# Reading a minibinder's interface with a Paenibacillus DUF2513 protein

The surface covered by this binder lies near the N-terminus of its target, a DUF2513 domain-containing protein from Paenibacillus. It combines exposed leucines and a tryptophan with loops rich in charged side chains. The binder has 70 residues and presents two helices to this surface. Every structure and binding effect described here is a prediction, and none has been measured.

Target sequence: MKRNMDIVRDLLLLTESLGPEGEHPQKVPYKSSWIDGVDDIEFYYHVRILEEAGFISTYHLNREFDFDTNTAGPEKYYPVTLTWQGHEFLDSIRDNNSWEKVKNSLGKNLSTVPVAVLATVTTEMAKEWALKKLGLK

Starting binder: QRAARRGSRTAREELREARERVPALRRYIKRKERALRRNPRHPVAPALRDLLQELRADLAEAIFNVKRLQ

Co-folded model of the target and the binder:
Amino acid sequence: MKRNMDIVRDLLLLTESLGPEGEHPQKVPYKSSWIDGVDDIEFYYHVRILEEAGFISTYHLNREFDFDTNTAGPEKYYPVTLTWQGHEFLDSIRDNNSWEKVKNSLGKNLSTVPVAVLATVTTEMAKEWALKKLGLK
Amino acid sequence: QRAARRGSRTAREELREARERVPALRRYIKRKERALRRNPRHPVAPALRDLLQELRADLAEAIFNVKRLQ
């Protein structure tokens, strides 16, 4: 499945907003319905790659067997928090103007470079724009 | 009495904890309501509405639990 970086940005925003203040149990699992036009397979693919890359922390409940229907229930992922790397990455792409510039600069490379490399690049791009705004470049 | 038989920290501590949970939930709900007003669009708004629905159910349960334990 091809990585969609708009979904990645949305998941970072969702995780930031839903994350508990302190060590509070999670109340709501991730739901694909929060993002228009994204099915469960694509949505949870992006949740998993962000967790594996170390940008989000989640709580995962394995499927529960339903004895009434003799079937396994759905797996559930719960947002816990953004990691430190997740916060830095989100901050580099949070602003819509900055995000559009990143997408235009990277083009097709946006979906093909490793996510950790992309996070480094977007952080450096955000730093360069901040320096230009302050007249230091 | 049931309180006396539950050991050194059961009945009185249970009621105190139940009473403290109510204002804690009210504060948490208020913070998320404020966040929803600041984030009125996709993807954040529908997620915060789902969270608030669950928190309000928790609050109703917490209020009921205080009444049950009194």

At the start, binder helix 2 makes most of the contacts. Its P43, V44, P46, A47 and L51 cover a patch that includes target L13, L14, L18 and W34, while its D50 and D58 form salt bridges with target K31 and K27, respectively. From helix 1, binder K32 hydrogen-bonds to the backbone of target S17.

Each trial makes two replacements in the parent sequence, the best binder up to that point, and is judged against it. Replacements are always in the binder, and because they come in pairs, explanations are inferences.

## Trial 1: A24→S and E54→A

Binder A24, in helix 1, has no lasting contact with the target. E54, in helix 2, only grazes target K27 and V28.

For this variant, the interface is predicted to bind better, and it becomes the parent sequence. S24 hydrogen-bonds to target H24 through both side chain and backbone, while A54 remains peripheral. Binder Y28 and K32 also engage target E21. Closer attachment of helix 1 may explain the gain, though neither replacement can claim it alone.

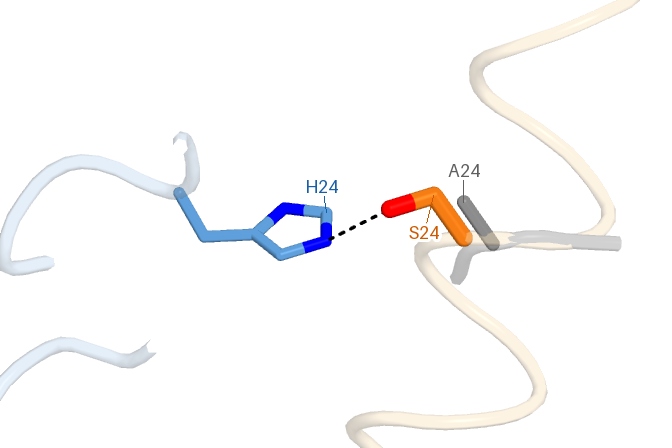
A24→S beside target H24, with the old side chain in gray, the new one in orange and the target in blue. Only one of the repeated predictions is pictured each time, with dashes for its possible hydrogen bonds; the discussion ignores those that don't recur across predictions.

## Trial 2: L48→M and L51→Q

Both leucines are in helix 2. L48 rests against target S17, and L51 against target L18, K27 and V28.

With these replacements, the binder is expected to bind less readily, so the parent sequence stays. M48 makes no consistent contact, and Q51 keeps only target L18. A polar amide is probably a poor substitute for leucine on this largely nonpolar patch.

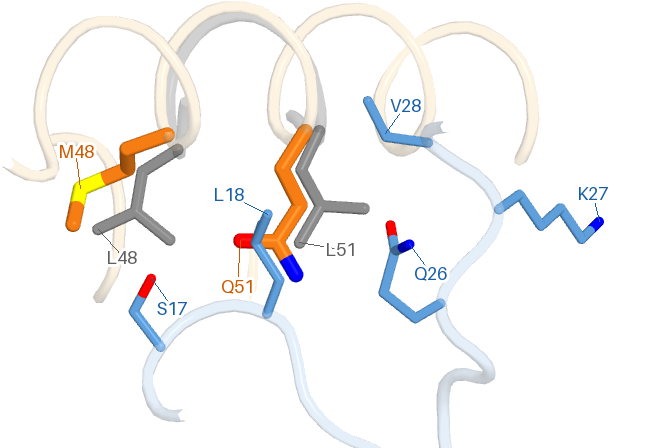
L51→Q and L48→M with target S17, L18, K27 and V28.

## Trial 3: L48→M and L51→F

Again L48 gives up its place beside target S17, and L51 its place among target L18, K27 and V28.

The pair likely disfavors complex formation, by a large computed margin, and is dropped. The binder cannot be placed reliably, so there are no contacts to interpret. Since trial 2 shares M48, the further decline points to phenylalanine, whose rigid ring may not fit here.

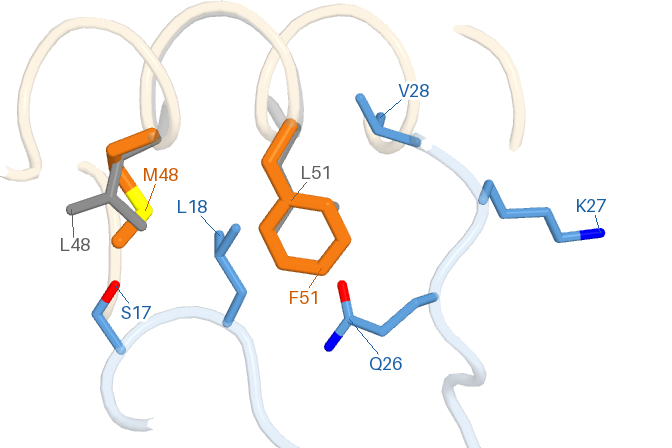
L51→F and L48→M with target S17, L18, K27 and V28.

## Trial 4: P46→A and A47→G

In helix 2, P46 lies against target W34, and A47 against target L18 and W34.

Carrying both replacements, the binder is predicted to attach more firmly, and this becomes the parent sequence. A46 keeps the tryptophan contact, G47 just skims target L14, L18 and W34, and binder H42 and P43 now reach W34 too. Losing a methyl group may let the helix settle closer, and losing proline may relax its backbone.

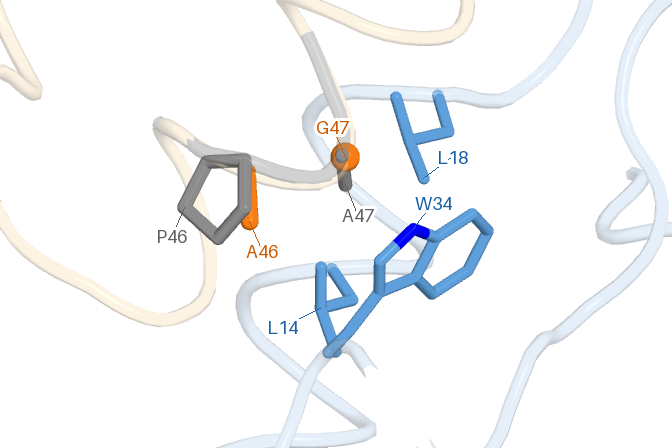
A47→G and P46→A with target L14, L18 and W34.

## Trial 5: P43→V and L55→Y

P43, near the start of helix 2, contacts target D10, L14 and W34. Farther along, L55 brushes target K27.

The modelled interface binds worse, and the variant is set aside. V43 adds target I35, and Y55 reaches target H24 and hydrogen-bonds to the backbone of target P25. However, binder Y28, R31 and K32 all lose their hold on target E21, which may outweigh the new contacts.

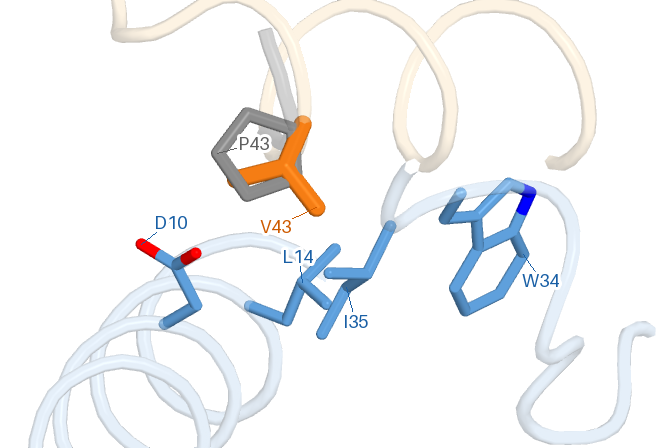
P43→V with target D10, L14, W34 and I35.

## Trial 6: R21→Y and P43→V

Binder R21, in helix 1, has no regular partner, while P43 sits on target D10, L14 and W34.

The binder is predicted to bind about as before, and the parent sequence is retained. Y21 meets target H24 and V43 again adds target I35, but binder H42 loses its hydrogen bonds to target W34 and D36. Valine seems tolerable at 43, casting suspicion on Y55 in trial 5.

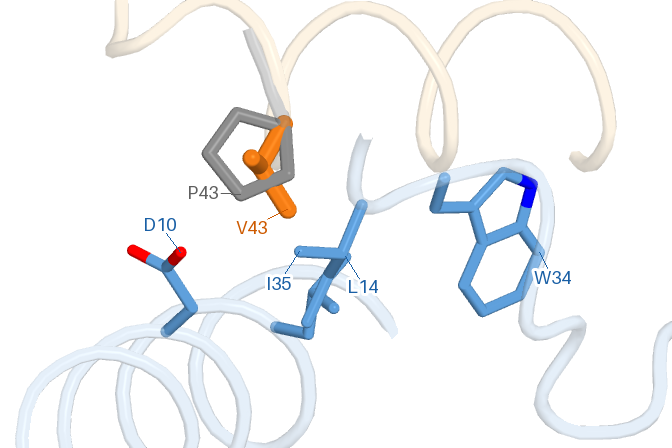
P43→V beside target D10, L14, W34 and I35.

## Trial 7: A46→V and D50→N

A46 touches target W34. One helical turn away, D50 hydrogen-bonds to that tryptophan and forms a salt bridge with target K31.

These replacements are predicted to strongly disfavor complex formation and are not kept. V46 leaves W34 and only grazes target D36, while N50 lies against W34 with neither polar interaction. Neutral asparagine cannot form the salt bridge, and branched valine may fit the tryptophan poorly.

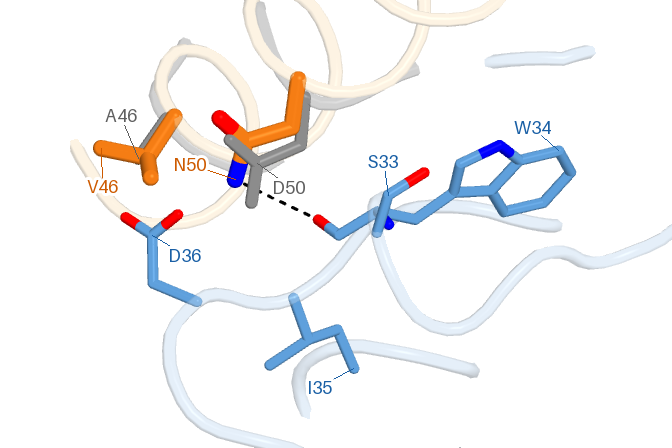
D50→N and A46→V with target S33, W34, I35 and D36, the old binder overlaid on the new pose.

## Trial 8: R6→P and A35→E

Neither R6, in the binder's N-terminal loop, nor A35, in helix 1, makes a lasting target contact.

Carrying this pair, the binder is expected to attach more firmly, and it becomes the parent sequence. P6 stays clear of the target, but E35 hydrogen-bonds to target S17. Binder R41 gains a salt bridge with target D10, despite approaching the like-charged target R9, and binder H42 loses its hydrogen bonds. Glutamate's reach is the more visible explanation, although an indirect effect of P6 remains possible.

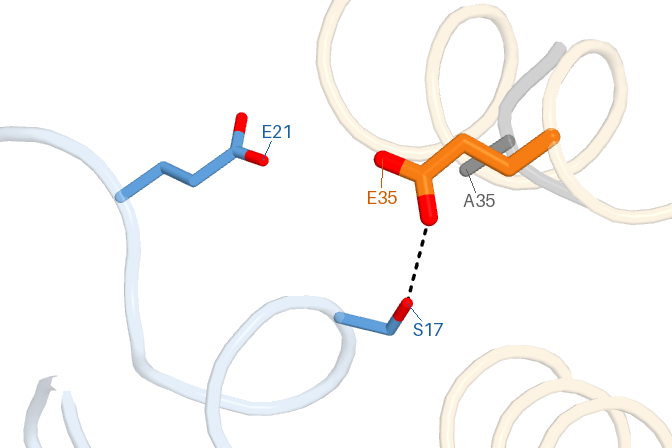
A35→E with target S17 and E21.

## Trial 9: S24→N and Y28→M

In helix 1, S24 hydrogen-bonds to target H24, and Y28 lies across target E21 and H24.

For this variant, the interface is predicted to bind much worse, and the parent sequence stands. N24 loses the hydrogen bond, while M28 touches target E21, E23 and H24. Binder R41 also releases target D10. Flexible methionine may support this loop less well than a flat ring, though asparagine could share the blame.

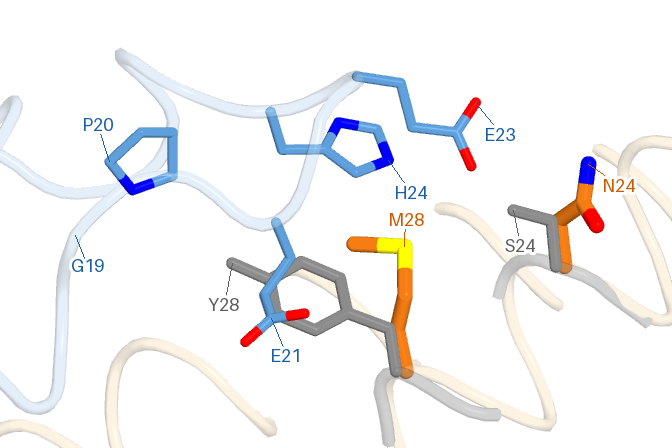
Y28→M and S24→N with target E21, E23 and H24.

## Trial 10: A46→P and D50→N

A46 contacts target W34, and D50 links target W34 and K31. Proline is the original residue at 46.

The binder is now expected to bind far less readily, and the pair is discarded. The binder sits differently: P46 loses contact, N50 hydrogen-bonds to target D36 and the W34 backbone, and helix 1 loses bonds to target H24 and E21. As in trial 7, the missing negative charge is a plausible cause.

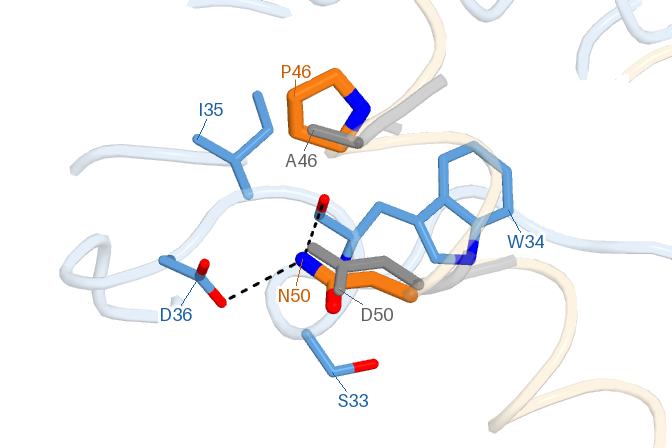
D50→N and A46→P with target S33, W34, I35 and D36, the old binder superimposed on the new pose.

## Trial 11: R31→Y and G47→Q

Binder R31, in helix 1, forms a salt bridge with target E21. G47 passes lightly over target L14, L18 and W34.

The computed result strongly disfavors complex formation, so neither is adopted. No dependable arrangement of the complex emerges. Tyrosine removes a charge partner for E21, and glutamine puts a long polar side chain where space appears scarce; either could be responsible.

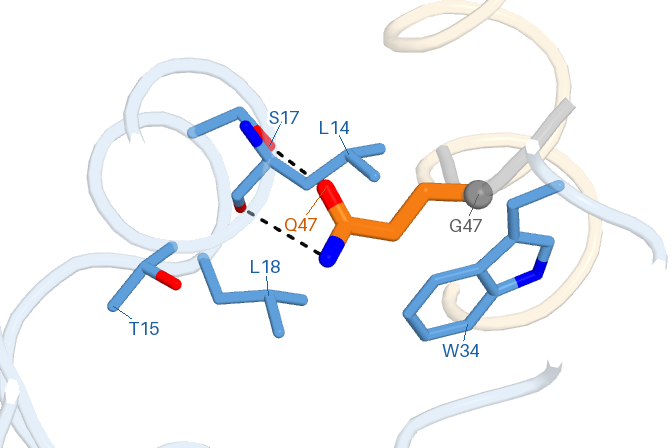
G47→Q with target L14, L18 and W34.

## Trial 12: H42→S and G47→P

Binder H42 now only brushes target W34 and D36, and G47 skims target L14, L18 and W34.

Carrying these, the binder is predicted to attach less firmly, and the parent sequence remains. S42 has no regular partner. P47 contacts all three nonpolar residues, but binder R41 loses target D10 and binder P43 loses target I35. Proline may fill the gap at the cost of distorting the helix.

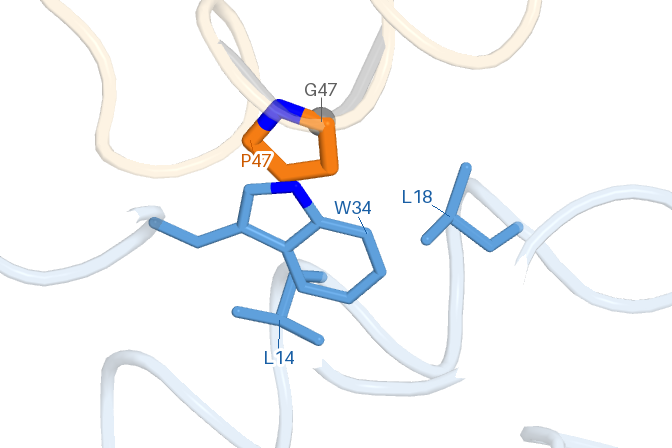
G47→P with target L14, L18 and W34.

## Trial 13: E35→D and L51→I

Binder E35 hydrogen-bonds to target S17, and L51 nestles among target L18, K27 and V28.

The modelled interface binds much worse, and the variant is dropped. The shorter D35 loses S17 and sits near the negatively charged target E21, while I51 loses K27. Both replacements look conservative, yet reach and branching apparently matter even when chemistry is preserved.

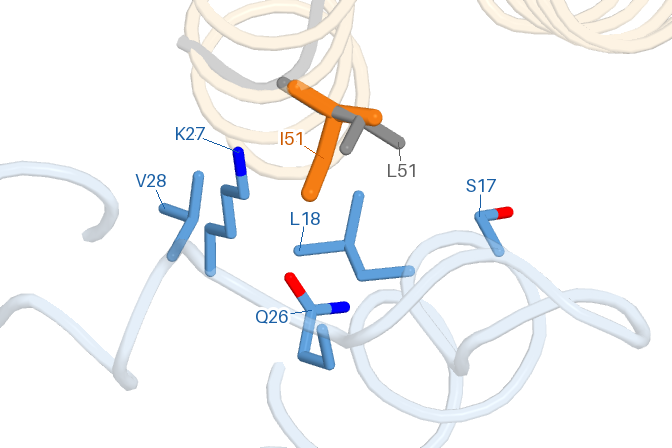
L51→I with target L18, K27 and V28.

## Trial 14: E35→N and P43→G

Binder E35 bonds to target S17, while P43 now rests on target D10 and I35.

With this pair, the binder is predicted to bind less readily, so it is not carried forward. N35 hydrogen-bonds to the S17 backbone, and G43 makes only glancing contact with target L14 and W34. Glycine may leave too little side chain to cover this spot and make the helix start floppier.

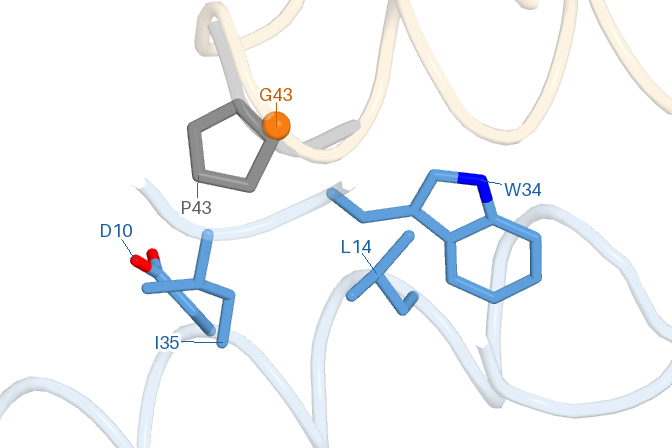
P43→G with target D10, L14, W34 and I35.

## Trial 15: S24→G and P43→A

Binder S24 hydrogen-bonds to target H24, and P43 contacts target D10 and I35.

The prediction leaves complex formation essentially unaffected, and the parent sequence stays. A43 keeps both of proline's contacts, suggesting that a methyl group suffices. G24 only grazes H24, so serine's hydrogen bond appears dispensable here, perhaps offset by a regained bond from binder H42 to target D36.

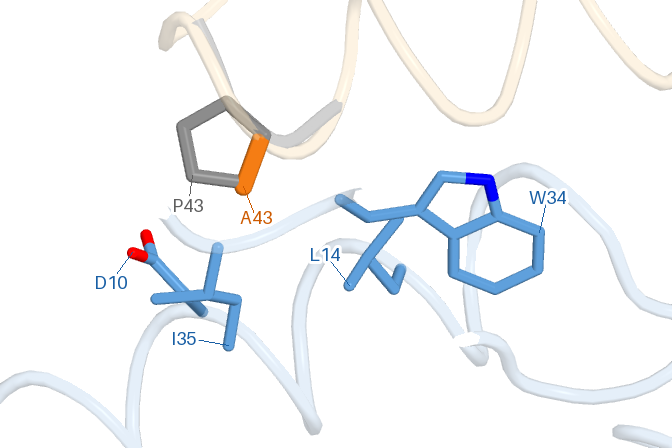
P43→A with target D10, L14, W34 and I35.

## Trial 16: Y28→L and L51→A

Binder Y28 covers target E21 and H24, and L51 covers target L18, K27 and V28.

Carrying both replacements, the binder is expected to attach far less firmly, and they are discarded. L28 scarcely reaches E21, and A51 only brushes target L18, Q26 and V28. Shrinking both side chains probably leaves each helix poorly seated.

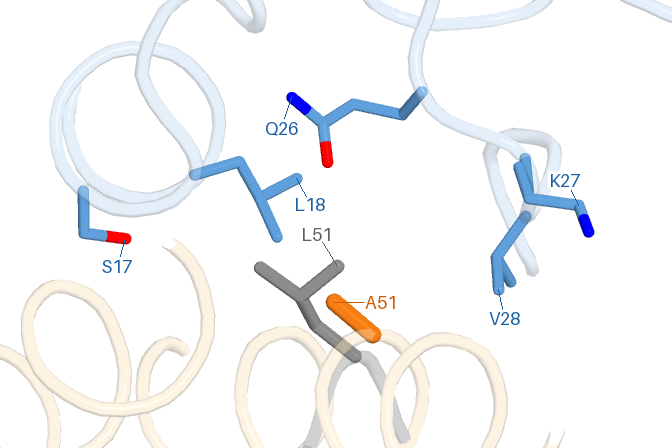
L51→A with target L18, Q26, K27 and V28.

## Trial 17: K32→Q and A54→K

Binder K32 forms a salt bridge with target E21 and hydrogen-bonds to the backbone of target S17. A54 lies against target K27.

For this variant, the interface is predicted to bind much worse, leaving the parent sequence in place. The binder moves on the surface. Q32 keeps the backbone bond but loses the salt bridge, and K54 has no stable partner. Repulsion between the new lysine and target K27 may compound the lost attraction.

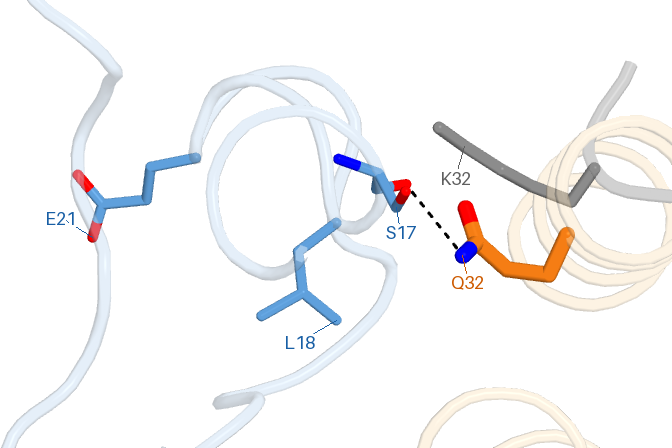
K32→Q with target S17, L18 and E21.

## Trial 18: P43→V and G47→P

P43 contacts target D10 and I35, and G47 lies lightly over target L14, L18 and W34.

The binder is expected to bind less readily, and the pair is not retained. V43 trades I35 for target L13. P47 again contacts all three of its neighbors, while binder A46 loses W34 and binder R41 loses D10. Given valine's apparent tolerance in trial 6 and the similar result in trial 12, proline is the likelier cause.

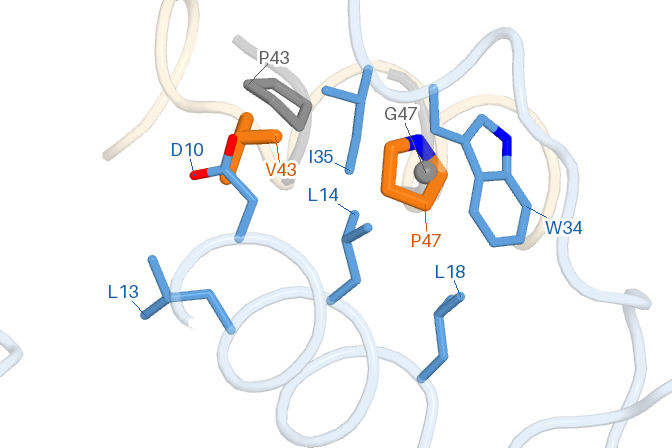
P43→V and G47→P with target D10, L13, L14, L18, W34 and I35.

## Trial 19: Y28→L and L51→K

Binder Y28 spans target E21 and H24, and L51 touches target L18, K27 and V28.

This pair is predicted to disfavor complex formation and is dropped. L28 keeps only E21. K51 contacts L18, hydrogen-bonds to target Q26 and forms a salt bridge with E21, while binder K32 loses its own. The decline is smaller than with alanine in trial 16, perhaps because lysine's long chain replaces some of leucine's bulk.

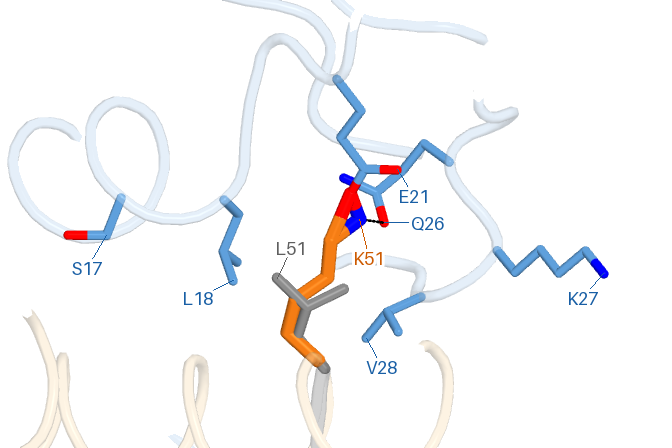
L51→K with target L18, E21, Q26, K27 and V28.

## The resulting design

The best design is that of trial 8, carrying R6→P, A24→S, A35→E, P46→A, A47→G and E54→A. It is predicted to bind far better than the starting design, with a confidently modelled interface.

Final binder: QRAARPGSRTAREELREARERVPSLRRYIKRKERELRRNPRHPVAAGLRDLLQALRADLAEAIFNVKRLQ

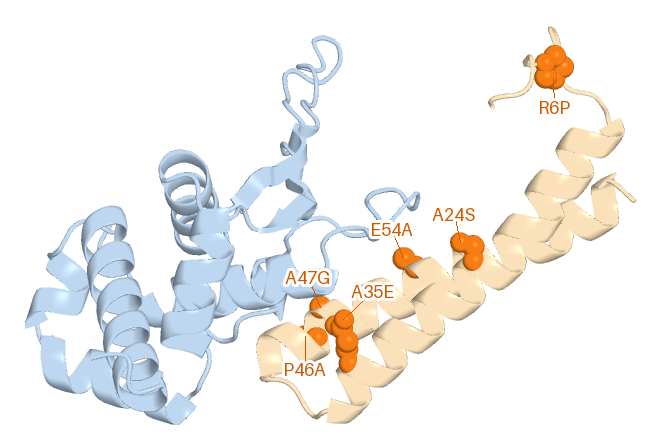
The final complex, with the target in pale blue, the binder in pale orange and side chains that differ from the start as orange spheres.

## What this target wants from a binder

On helix 2, the predictions favor leucine at 51 against target L18, K27 and V28. Every alternative tried fares worse, though always alongside a second replacement. They favor small residues over target W34, with alanine at 46 and glycine at 47, and leucine at 48 beside target L18. Position 43 is more forgiving: proline, alanine and valine all seem acceptable, while glycine is doubtful.

Around this nonpolar center, the predictions favor complementary charges. Binder D50 pairs with target K31 and hydrogen-bonds to target W34, and binder R31 and K32 pair with target E21. Binder D58 with target K27, and binder R41 with target D10, complete the pattern, although neither position was varied. On helix 1, the preferred residues are tyrosine at 28 over target E21 and H24, glutamate at 35 to reach target S17, and serine or glycine at 24.

The predictions argue against neutralizing binder positions 31, 32 or 50, shortening 35, or putting proline or glutamine at 47. They also disfavor lysine at 54, next to target K27. A replacement that gains contacts of its own can still lower predicted binding, so each is best judged by what happens across the whole interface.